The target is the ribosome maturation factor RimM from an Acidobacteriota bacterium, shown here with the 63-residue minibinder that serves as the first parent.

Target sequence: MITARQTVADPDDLISIARIARPQGRSGEVIADVLTDFPDRFAKLKTAYIKRPSGVIGIAQIERARPHKKRVVLKISGCDSIDQADEFRDSLVMITREELTKLPEDTYYDFDLVGCDVEFADGAPLGKVLAVQGFGAAPLLSVRDLEGRDHLIPLALSICIEIDVEKKRIRIDPPEGLLEL

Starting binder sequence: MSEELIELMIELLEQFAEFQEELAKNGGYTVFSPPDNLPEGVTEKEYKQAFAAAVKRVLEENQ

Predicted complex (target, then binder):
């Protein structure tokens, strides 16, 4: 639900991170042009300010976001039809400068991941993270097992079912054959 | 396992990699999440297998 509210924030306190171009699909999603150097931010975005072309600014809850090439597809709470989504055309998606500097929760530095103990869902150990690697797909954890062999584990929610950098522990549930990469 | 599903995963991984490149300039890595619009009827097991196959293909192409 988007609630209209008084424009009390200094315009310099709100930073545009996307501009909504048009509806996407039939269920109220919108597709937006990305305006930020940190596009990963959209995946964890829960609350944003929406500035309508009229100049009205409201607070919106973001249910989900996904990348689409150089754009982002957003589902805004309460926006459930094409007609509702079309009302957002040309709106700006904004966050505060303070929120812009905050690191997204599901984002990790490689040095926080290196040294984590990796175990299977049942608690059986696999090994320890040596490095985070990229190969133009998804980040991969390089995990060395107790016999000195290295395994590549994608940094993905379907596989890394728990990541706890405070305890230096990652729990995985890989499909068959993944460990033989 | 569907070749079409594997090719979809490869495209999604490529889009994610572009997204991840900008984040990596600031030293961060984010967890890959599946899209909400996967074809109806795809099981979690089928998704994970297709994802793993897609990763293997991308790794082989980049070596």
């Amino acid at each position: 639900m988007i609630t209209a509210r008084q424009t009390v924030a200094d315009p310099d306190d709100l930073i545009s991170i996307a501009r909504i171009a048009r509806p996407q699909g039939r269920s109220g999603e919108v597709i937006a042009d990305v305006l930020t150097d940190f596009p990963d931010r959209f995946a964890k975005l829960k609350t944003a300010y929406i500035k309508r072309p009229s100049g009205v600014i409201g607070i919106a809850q973001i249910e989900r976001a996904r990348p689409h090439k150089k754009r982002v597809v957003l589902k805004i709470s309460g926006c459930d039809s094409i007609d509702q989504a079309d009302e957002f055309r040309d709106s700006l998606v904004m966050i505060t400068r303070e929120e812009l500097t905050k690191l997204p929760e599901d984002t990790y530095y490689d040095f926080d991941l290196v040294g984590c103990d990796v175990e299977f869902a049942d608690g059986a150990p696999l090994g320890k993270v040596l490095a985070v690697q990229g190969f133009g797909a998804a980040p991969l954890l390089s995990v060395r097992d107790l016999e000195g062999r290295d395994h590549l584990i994608p940094l993905a929610l379907s596989i890394c079912i728990e990541i706890d950098v405070e305890k230096k522990r990652i729990r995985i549930d890989p499909p068959e054959g993944l460990l033989e990469l | 396992m569907s070749e079409e599903l594997i090719e979809l995963m490869i495209e999604l991984l490529e889009q994610f990699a572009e997204f991840q490149e900008e984040l990596a300039k600031n030293g961060g890595y984010t967890v890959f999440s599946p899209p909400d619009n996967l074809p109806e009827g795809v099981t979690e097991k089928e998704y994970k297998q297709a994802f793993a196959a897609a990763v293997k293909r991308v790794l082989e192409e980049n070596q």

The structures and the effects on binding described here all come from computation; they are a model's reasonable guesses, and nothing has been measured.

The first variant carries p.Val31Ala, in the loop after the binder's strand, and it is a better predicted binder than the starting design. Val31 lies against the target's Tyr108, Leu155, Ala156 and Leu157. Ala31 keeps only Leu155 and Leu157 of these, but its backbone now hydrogen-bonds with the backbone of the target's Asp106. The smaller side chain probably lets the loop settle closer to that strand. Ala31 is carried forward.

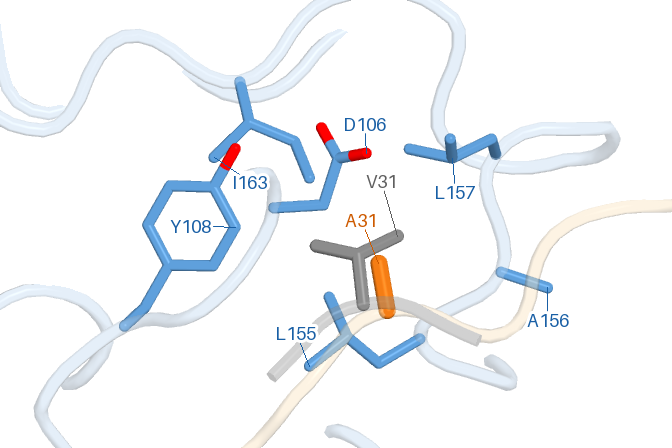
Close-up of p.Val31Ala, with the old side chain in gray, the new one in orange, and the target's Asp106, Tyr108, Leu155, Ala156, Leu157 and Ile163 in blue. Each close-up shows one of several predicted models, with close polar atoms joined by dashes; some don't hold up in repeat predictions, and the text doesn't count them.

Next comes p.Gln49Lys + p.Val55Phe, both on the binder's second helix, and computed binding stays about the same. Residue 49 grazes the target's Pro175 before and after. Val55 has only light contact with the target's Leu140 and Pro154, whereas Phe55 rests firmly on both and on Ala138. The added aromatic contact brings no predicted gain, and the contacts don't say why. The parent is unchanged.

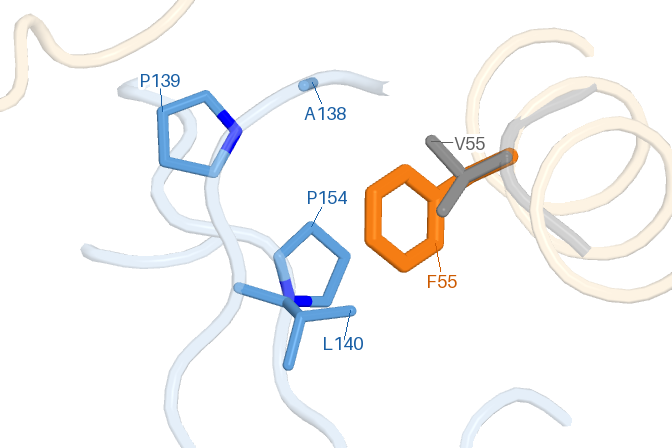
Close-up of p.Val55Phe, the old binder laid onto the new pose, with the target's Ala138, Pro139, Leu140 and Pro154.

In p.Gly28Ile + p.Thr30Lys, both replacements fall on the binder's strand, and computed binding goes up by a large margin. Gly28, with no side chain to offer, just touches the target's Tyr108; Ile28 covers Leu103 and Tyr109. Thr30 gives up a hydrogen bond to the target's Thr107, and Lys30 instead lies near Asp40, Glu105 and Asp106. A positive charge probably suits that acidic patch, though the pair can't be split into separate contributions. Both replacements join the parent.

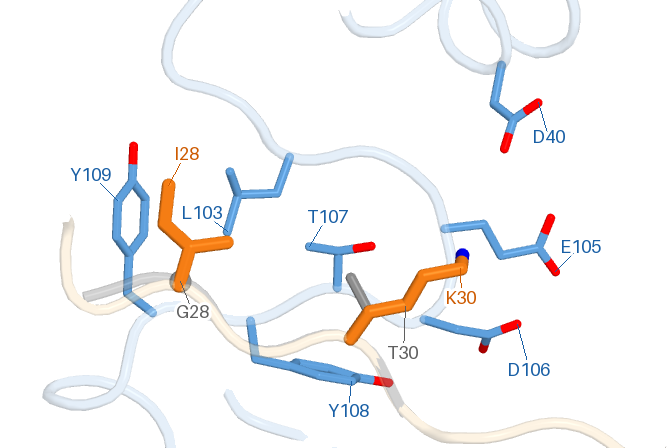
Close-up of p.Gly28Ile and p.Thr30Lys, with the target's Asp40, Leu103, Glu105, Asp106, Thr107, Tyr108 and Tyr109.

The variant p.Glu21Gly + p.Phe32Leu is predicted to bind worse. Residue 21, on the first helix, has no lasting contact with the target in either form. In the loop, Leu32 keeps the backbone hydrogen bonds with the target's Leu155 and Leu157, stays on Ala156 and adds Ala138. Nearby, however, Ser33 loses the target's Leu157 and Tyr47 loses Ser158. Leucine may fill this spot less well than the flat phenylalanine ring, but the variant doesn't isolate it. The parent stands.

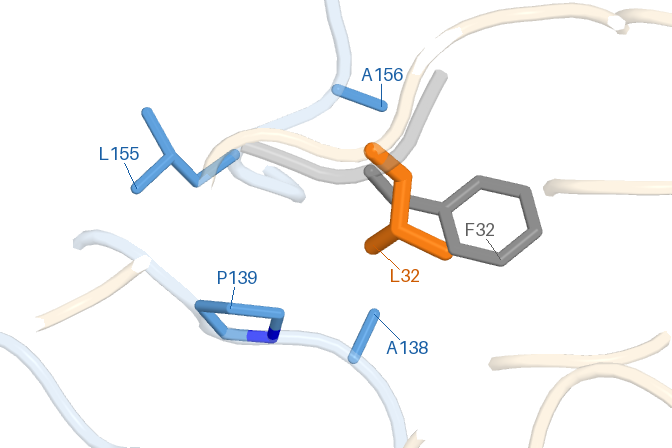
Close-up of p.Phe32Leu, with the target's Ala138, Pro139, Leu155 and Ala156.

With p.Asn26Arg + p.Ala31Pro, at the end of the first helix and in the loop, computed binding goes down. Arg26 only grazes the target's Tyr109, where Asn26 has no steady partner. Pro31 regains the contacts Val31 once had, with the target's Tyr108, Leu155, Ala156 and Leu157, but loses the backbone hydrogen bond with Asp106. Proline has no backbone N–H to give, which may be part of the cost. A new salt bridge from Lys30 to Asp106 doesn't make up for it. Neither replacement is kept.

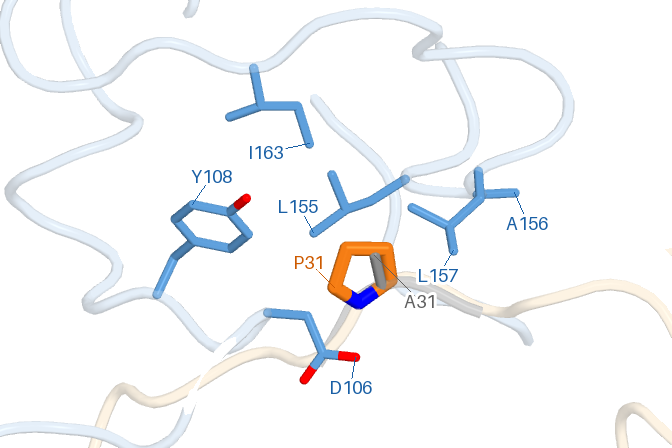
Close-up of p.Ala31Pro, with the target's Asp106, Tyr108, Leu155, Ala156, Leu157 and Ile163.

A single replacement on the strand, p.Tyr29Trp, leaves computed binding about level with the parent. Tyr29 pairs backbone to backbone with the target's Tyr108 and lays its ring on Asp110, Val132 and Pro139. Trp29 does all of this and also reaches Gln133 and Gly134. One large aromatic side chain seems able to stand in for the other here. Tyr29 stays.

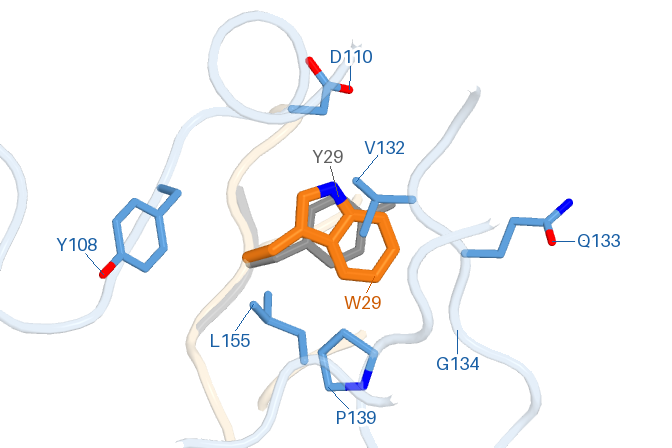
Close-up of p.Tyr29Trp, with the target's Tyr108, Asp110, Val132, Gln133, Gly134, Pro139 and Leu155.

The same strand position changes again in p.Phe16His + p.Tyr29Val, and the variant is predicted to bind about as well as the parent. On the first helix, His16 keeps the target's Pro139 but loses Ala138. Val29 keeps the backbone pairing with Tyr108 and trades Asp110 for Leu155. Gln20 and Leu23 also lose their contacts with the target's Pro139 and Phe38. Val29 remains nonpolar and still covers Val132 and Pro139, which may soften the loss of the ring. Neither replacement is carried forward.

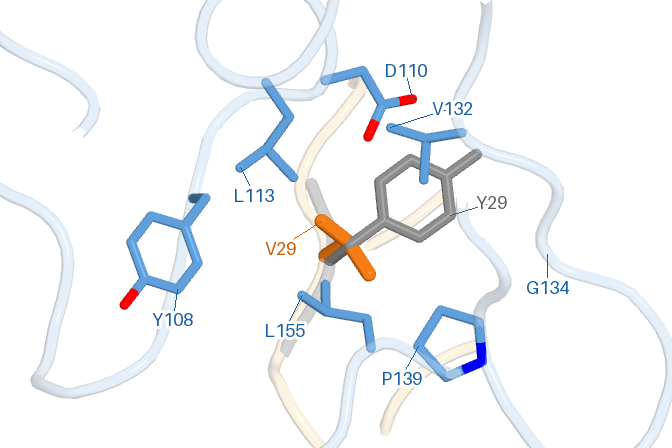
Close-up of p.Tyr29Val, with the target's Tyr108, Asp110, Leu113, Val132, Gly134, Pro139 and Leu155.

The variant p.Phe32Ala + p.Phe51Met, which changes one loop residue and one on the second helix, is a poorer predicted binder. Ala32 keeps its backbone hydrogen bonds with the target's Leu155 and Leu157 and its place on Ala156. Phe51 sits among the target's Ala138, Pro154, Ala156 and Ile159, and Met51 holds none of them steadily. Losing that nonpolar contact is a plausible cause, but Ala32 is also much smaller than phenylalanine and may contribute. The parent remains.

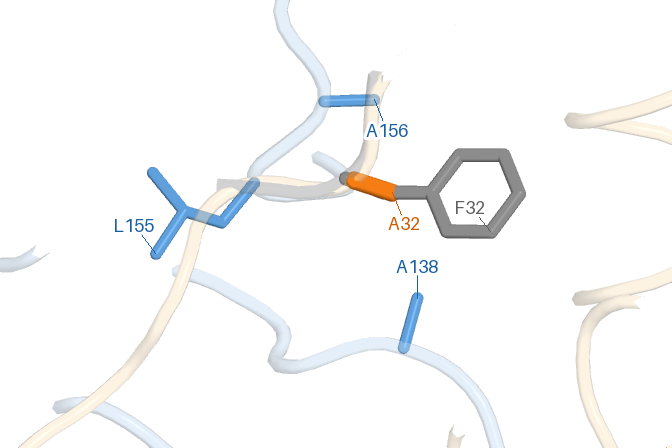
Close-up of p.Phe32Ala, with the target's Ala138, Leu155 and Ala156.

Returning to the strand, p.Ile28Leu + p.Lys30Asn is predicted to bind worse. Leu28 keeps the target's Leu103 and Tyr109 and adds Thr107. Asn30 hydrogen-bonds to Thr107 and to the backbone of Glu105 and Asp106, where Lys30 makes only light contacts. The contact list thus looks richer while the prediction falls; the loss of lysine's positive charge beside acidic residues may outweigh the new bonds. Ile28 and Lys30 stay.

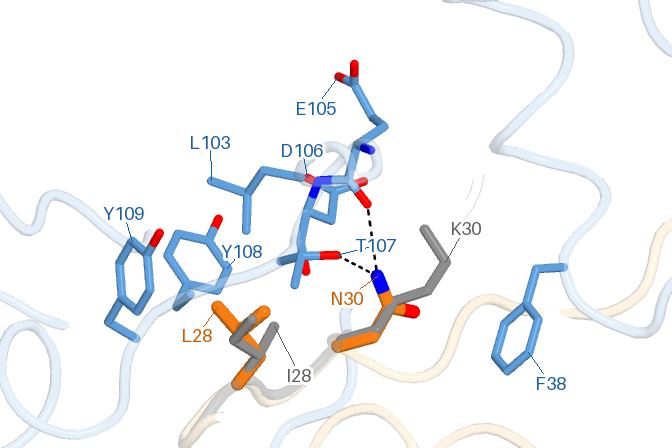
Close-up of p.Ile28Leu and p.Lys30Asn, the old binder laid onto the new pose, with the target's Phe38, Leu103, Glu105, Asp106, Thr107, Tyr108 and Tyr109.

For p.Leu13Lys + p.Ser33Ala, on the first helix and in the loop, computed binding goes down. Leu13 rests on the target's Ala138, and Lys13 finds no steady partner. Ala33 has only a light hold on Leu157, which Ser33 contacts more fully. Phe16, Ala17 and Phe51 each lose a target contact too. A charged side chain is probably a poor match for this nonpolar spot, though Ala33 could share the blame. The parent is kept.

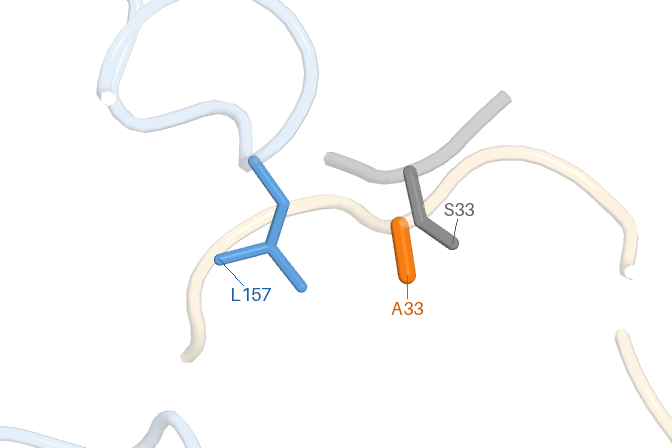
Close-up of p.Ser33Ala, with the target's Leu157.

Both replacements in p.Leu13Ala + p.Leu23Pro are on the first helix, and the variant is a poorer predicted binder. Ala13 no longer holds the target's Ala138, and Pro23 no longer holds Phe38. Contacts from Ala17, Ser33 and Val58 disappear as well, while Ala52 gains Pro175. Proline tends to disrupt a helix, which could explain losses away from the altered sites, but the two effects can't be separated. Both leucines remain.

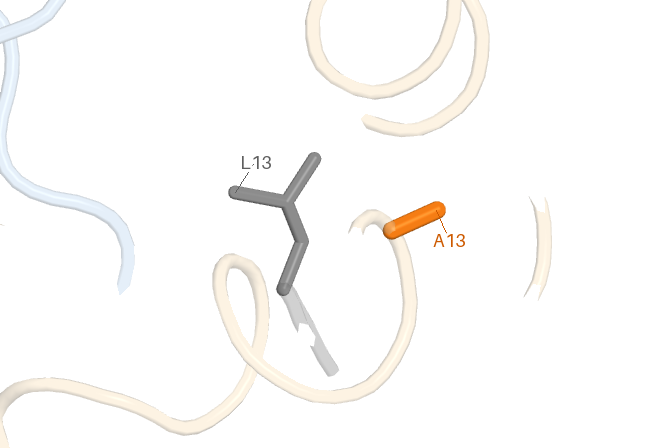
Close-up of p.Leu13Ala, the old binder laid onto the new pose, with no target residue close enough to be drawn.

On the strand, p.Tyr29Leu + p.Lys30Ser is predicted to bind far worse. Leu29 keeps every contact of Tyr29, including the backbone pairing with the target's Tyr108, and adds Phe135 and Leu155. Ser30 still brushes Asp106, Thr107, Pro139 and Leu155 but no longer reaches Asp40 or Glu105. The missing positive charge may matter again, though the contacts don't account for so large a drop. Neither replacement enters the parent.

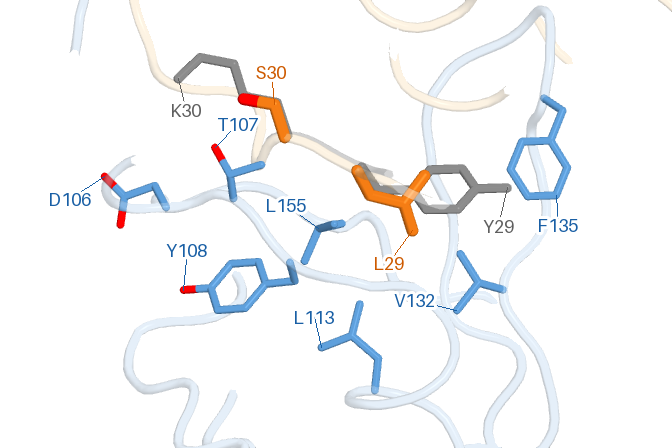
Close-up of p.Tyr29Leu and p.Lys30Ser, with the target's Asp106, Thr107, Tyr108, Leu113, Val132, Phe135 and Leu155.

One residue on each helix changes in p.Ala17Ser + p.Lys56Val, and computed binding is essentially unchanged. Ser17 touches the target's Gly136 and Ala137 lightly, where Ala17 rests on Gly136. Val56 stays against Leu181, just as Lys56 does. Both side chains remain small enough or nonpolar enough for their surroundings, which fits the flat result. The parent stays as it is.

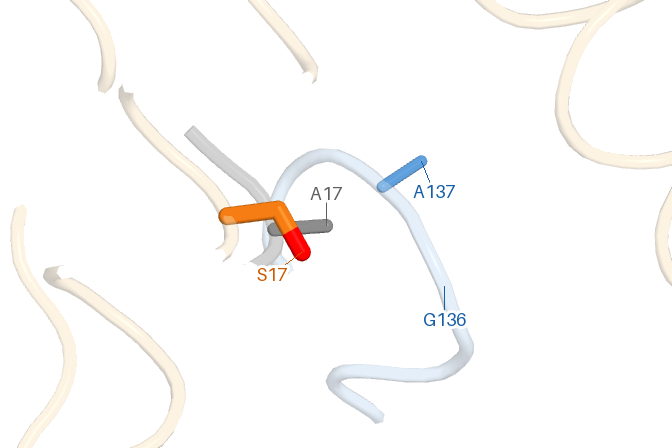
Close-up of p.Ala17Ser, with the target's Gly136 and Ala137.

The variant p.Phe16His + p.Ala52Met, again with one replacement on each helix, is a better predicted binder than the parent. His16 has a looser hold on the target's Ala138 and Pro139 than Phe16 does. Ala52 only skims Pro175 and Leu178, while Met52 settles on Pro154, Ile159, Pro175 and Leu181. The longer nonpolar side chain is the likelier source of the gain, but His16 comes with it and can't be ruled out. Both are carried forward.

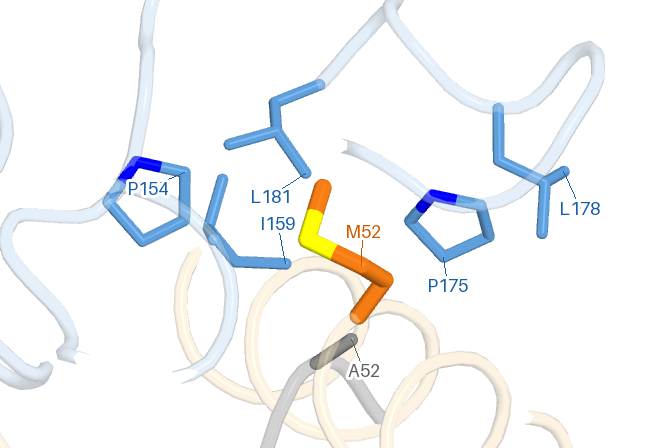
Close-up of p.Ala52Met, with the target's Pro154, Ile159, Pro175, Leu178 and Leu181.

Against this new parent, p.Tyr29Val + p.Val55Thr is predicted to bind worse. Val29 behaves as it did before, keeping the pairing with the target's Tyr108 and exchanging Asp110 for Leu155. On the second helix, Val55 rests on Leu181, and Thr55 loses it. Met52 also lets go of Pro154, despite new contacts from Phe32, Ser33 and Lys48. Threonine's polarity may suit this nonpolar site poorly, but the pair leaves that open. Neither replacement is kept.

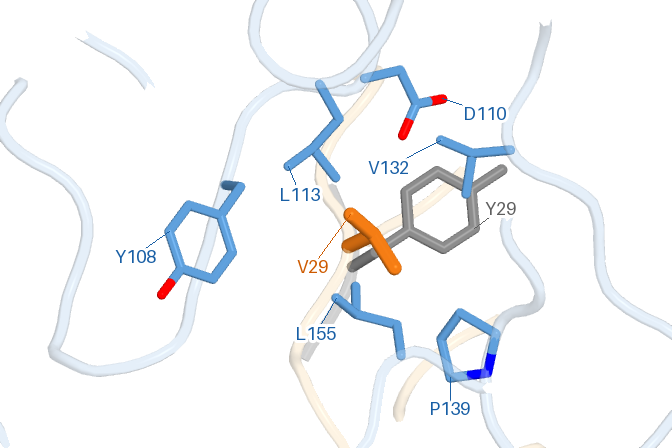
Close-up of p.Tyr29Val, with the target's Tyr108, Asp110, Leu113, Val132, Pro139 and Leu155.

The best design is therefore the parent of that last comparison, with p.Phe16His + p.Gly28Ile + p.Thr30Lys + p.Val31Ala + p.Ala52Met. It is predicted to bind far better than the starting design.

Final binder sequence: MSEELIELMIELLEQHAEFQEELAKNGIYKAFSPPDNLPEGVTEKEYKQAFMAAVKRVLEENQ

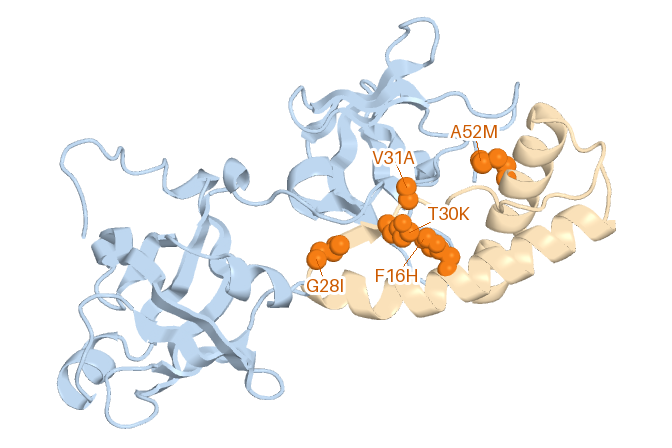
The whole final complex, with the target in pale blue, the binder in pale orange, and the side chains that differ from the start as orange spheres.

For this face of RimM, the predictions favor a binder strand that pairs with the target's Tyr108, followed by a loop that pairs with Asp106, Leu155 and Leu157. On the strand, they favor a branched nonpolar residue at 28, over Leu103 and Tyr109 or nearby Phe38, and a lysine at 30, beside Asp40, Glu105 and Asp106. Uncharged residues at 30 fare worse in every pairing tried, even when asparagine adds hydrogen bonds. Position 29 accepts tyrosine or tryptophan equally; valine gives mixed results, and leucine appears only in a much poorer pair.

In the loop, a small alanine at 31 is the clearest lesson, because that replacement was tested alone. Proline there is best avoided, and phenylalanine at 32 looks worth keeping, though both cautions rest on paired changes.

On the helices, the predictions favor nonpolar side chains: leucine at 13 against Ala138, phenylalanine at 51 and methionine at 52 around Pro154 and Ile159, and valine at 55 near Leu181. Lysine or alanine at 13, methionine at 51 and threonine at 55 all appear in poorer variants, each alongside another change. Positions 17 and 56 seem more forgiving. Lys48, which forms a salt bridge with the target's Asp173, is never varied, so its importance remains untested. Across the run, a longer list of contacts doesn't reliably mean better predicted binding; the kind of side chain and its surroundings matter too.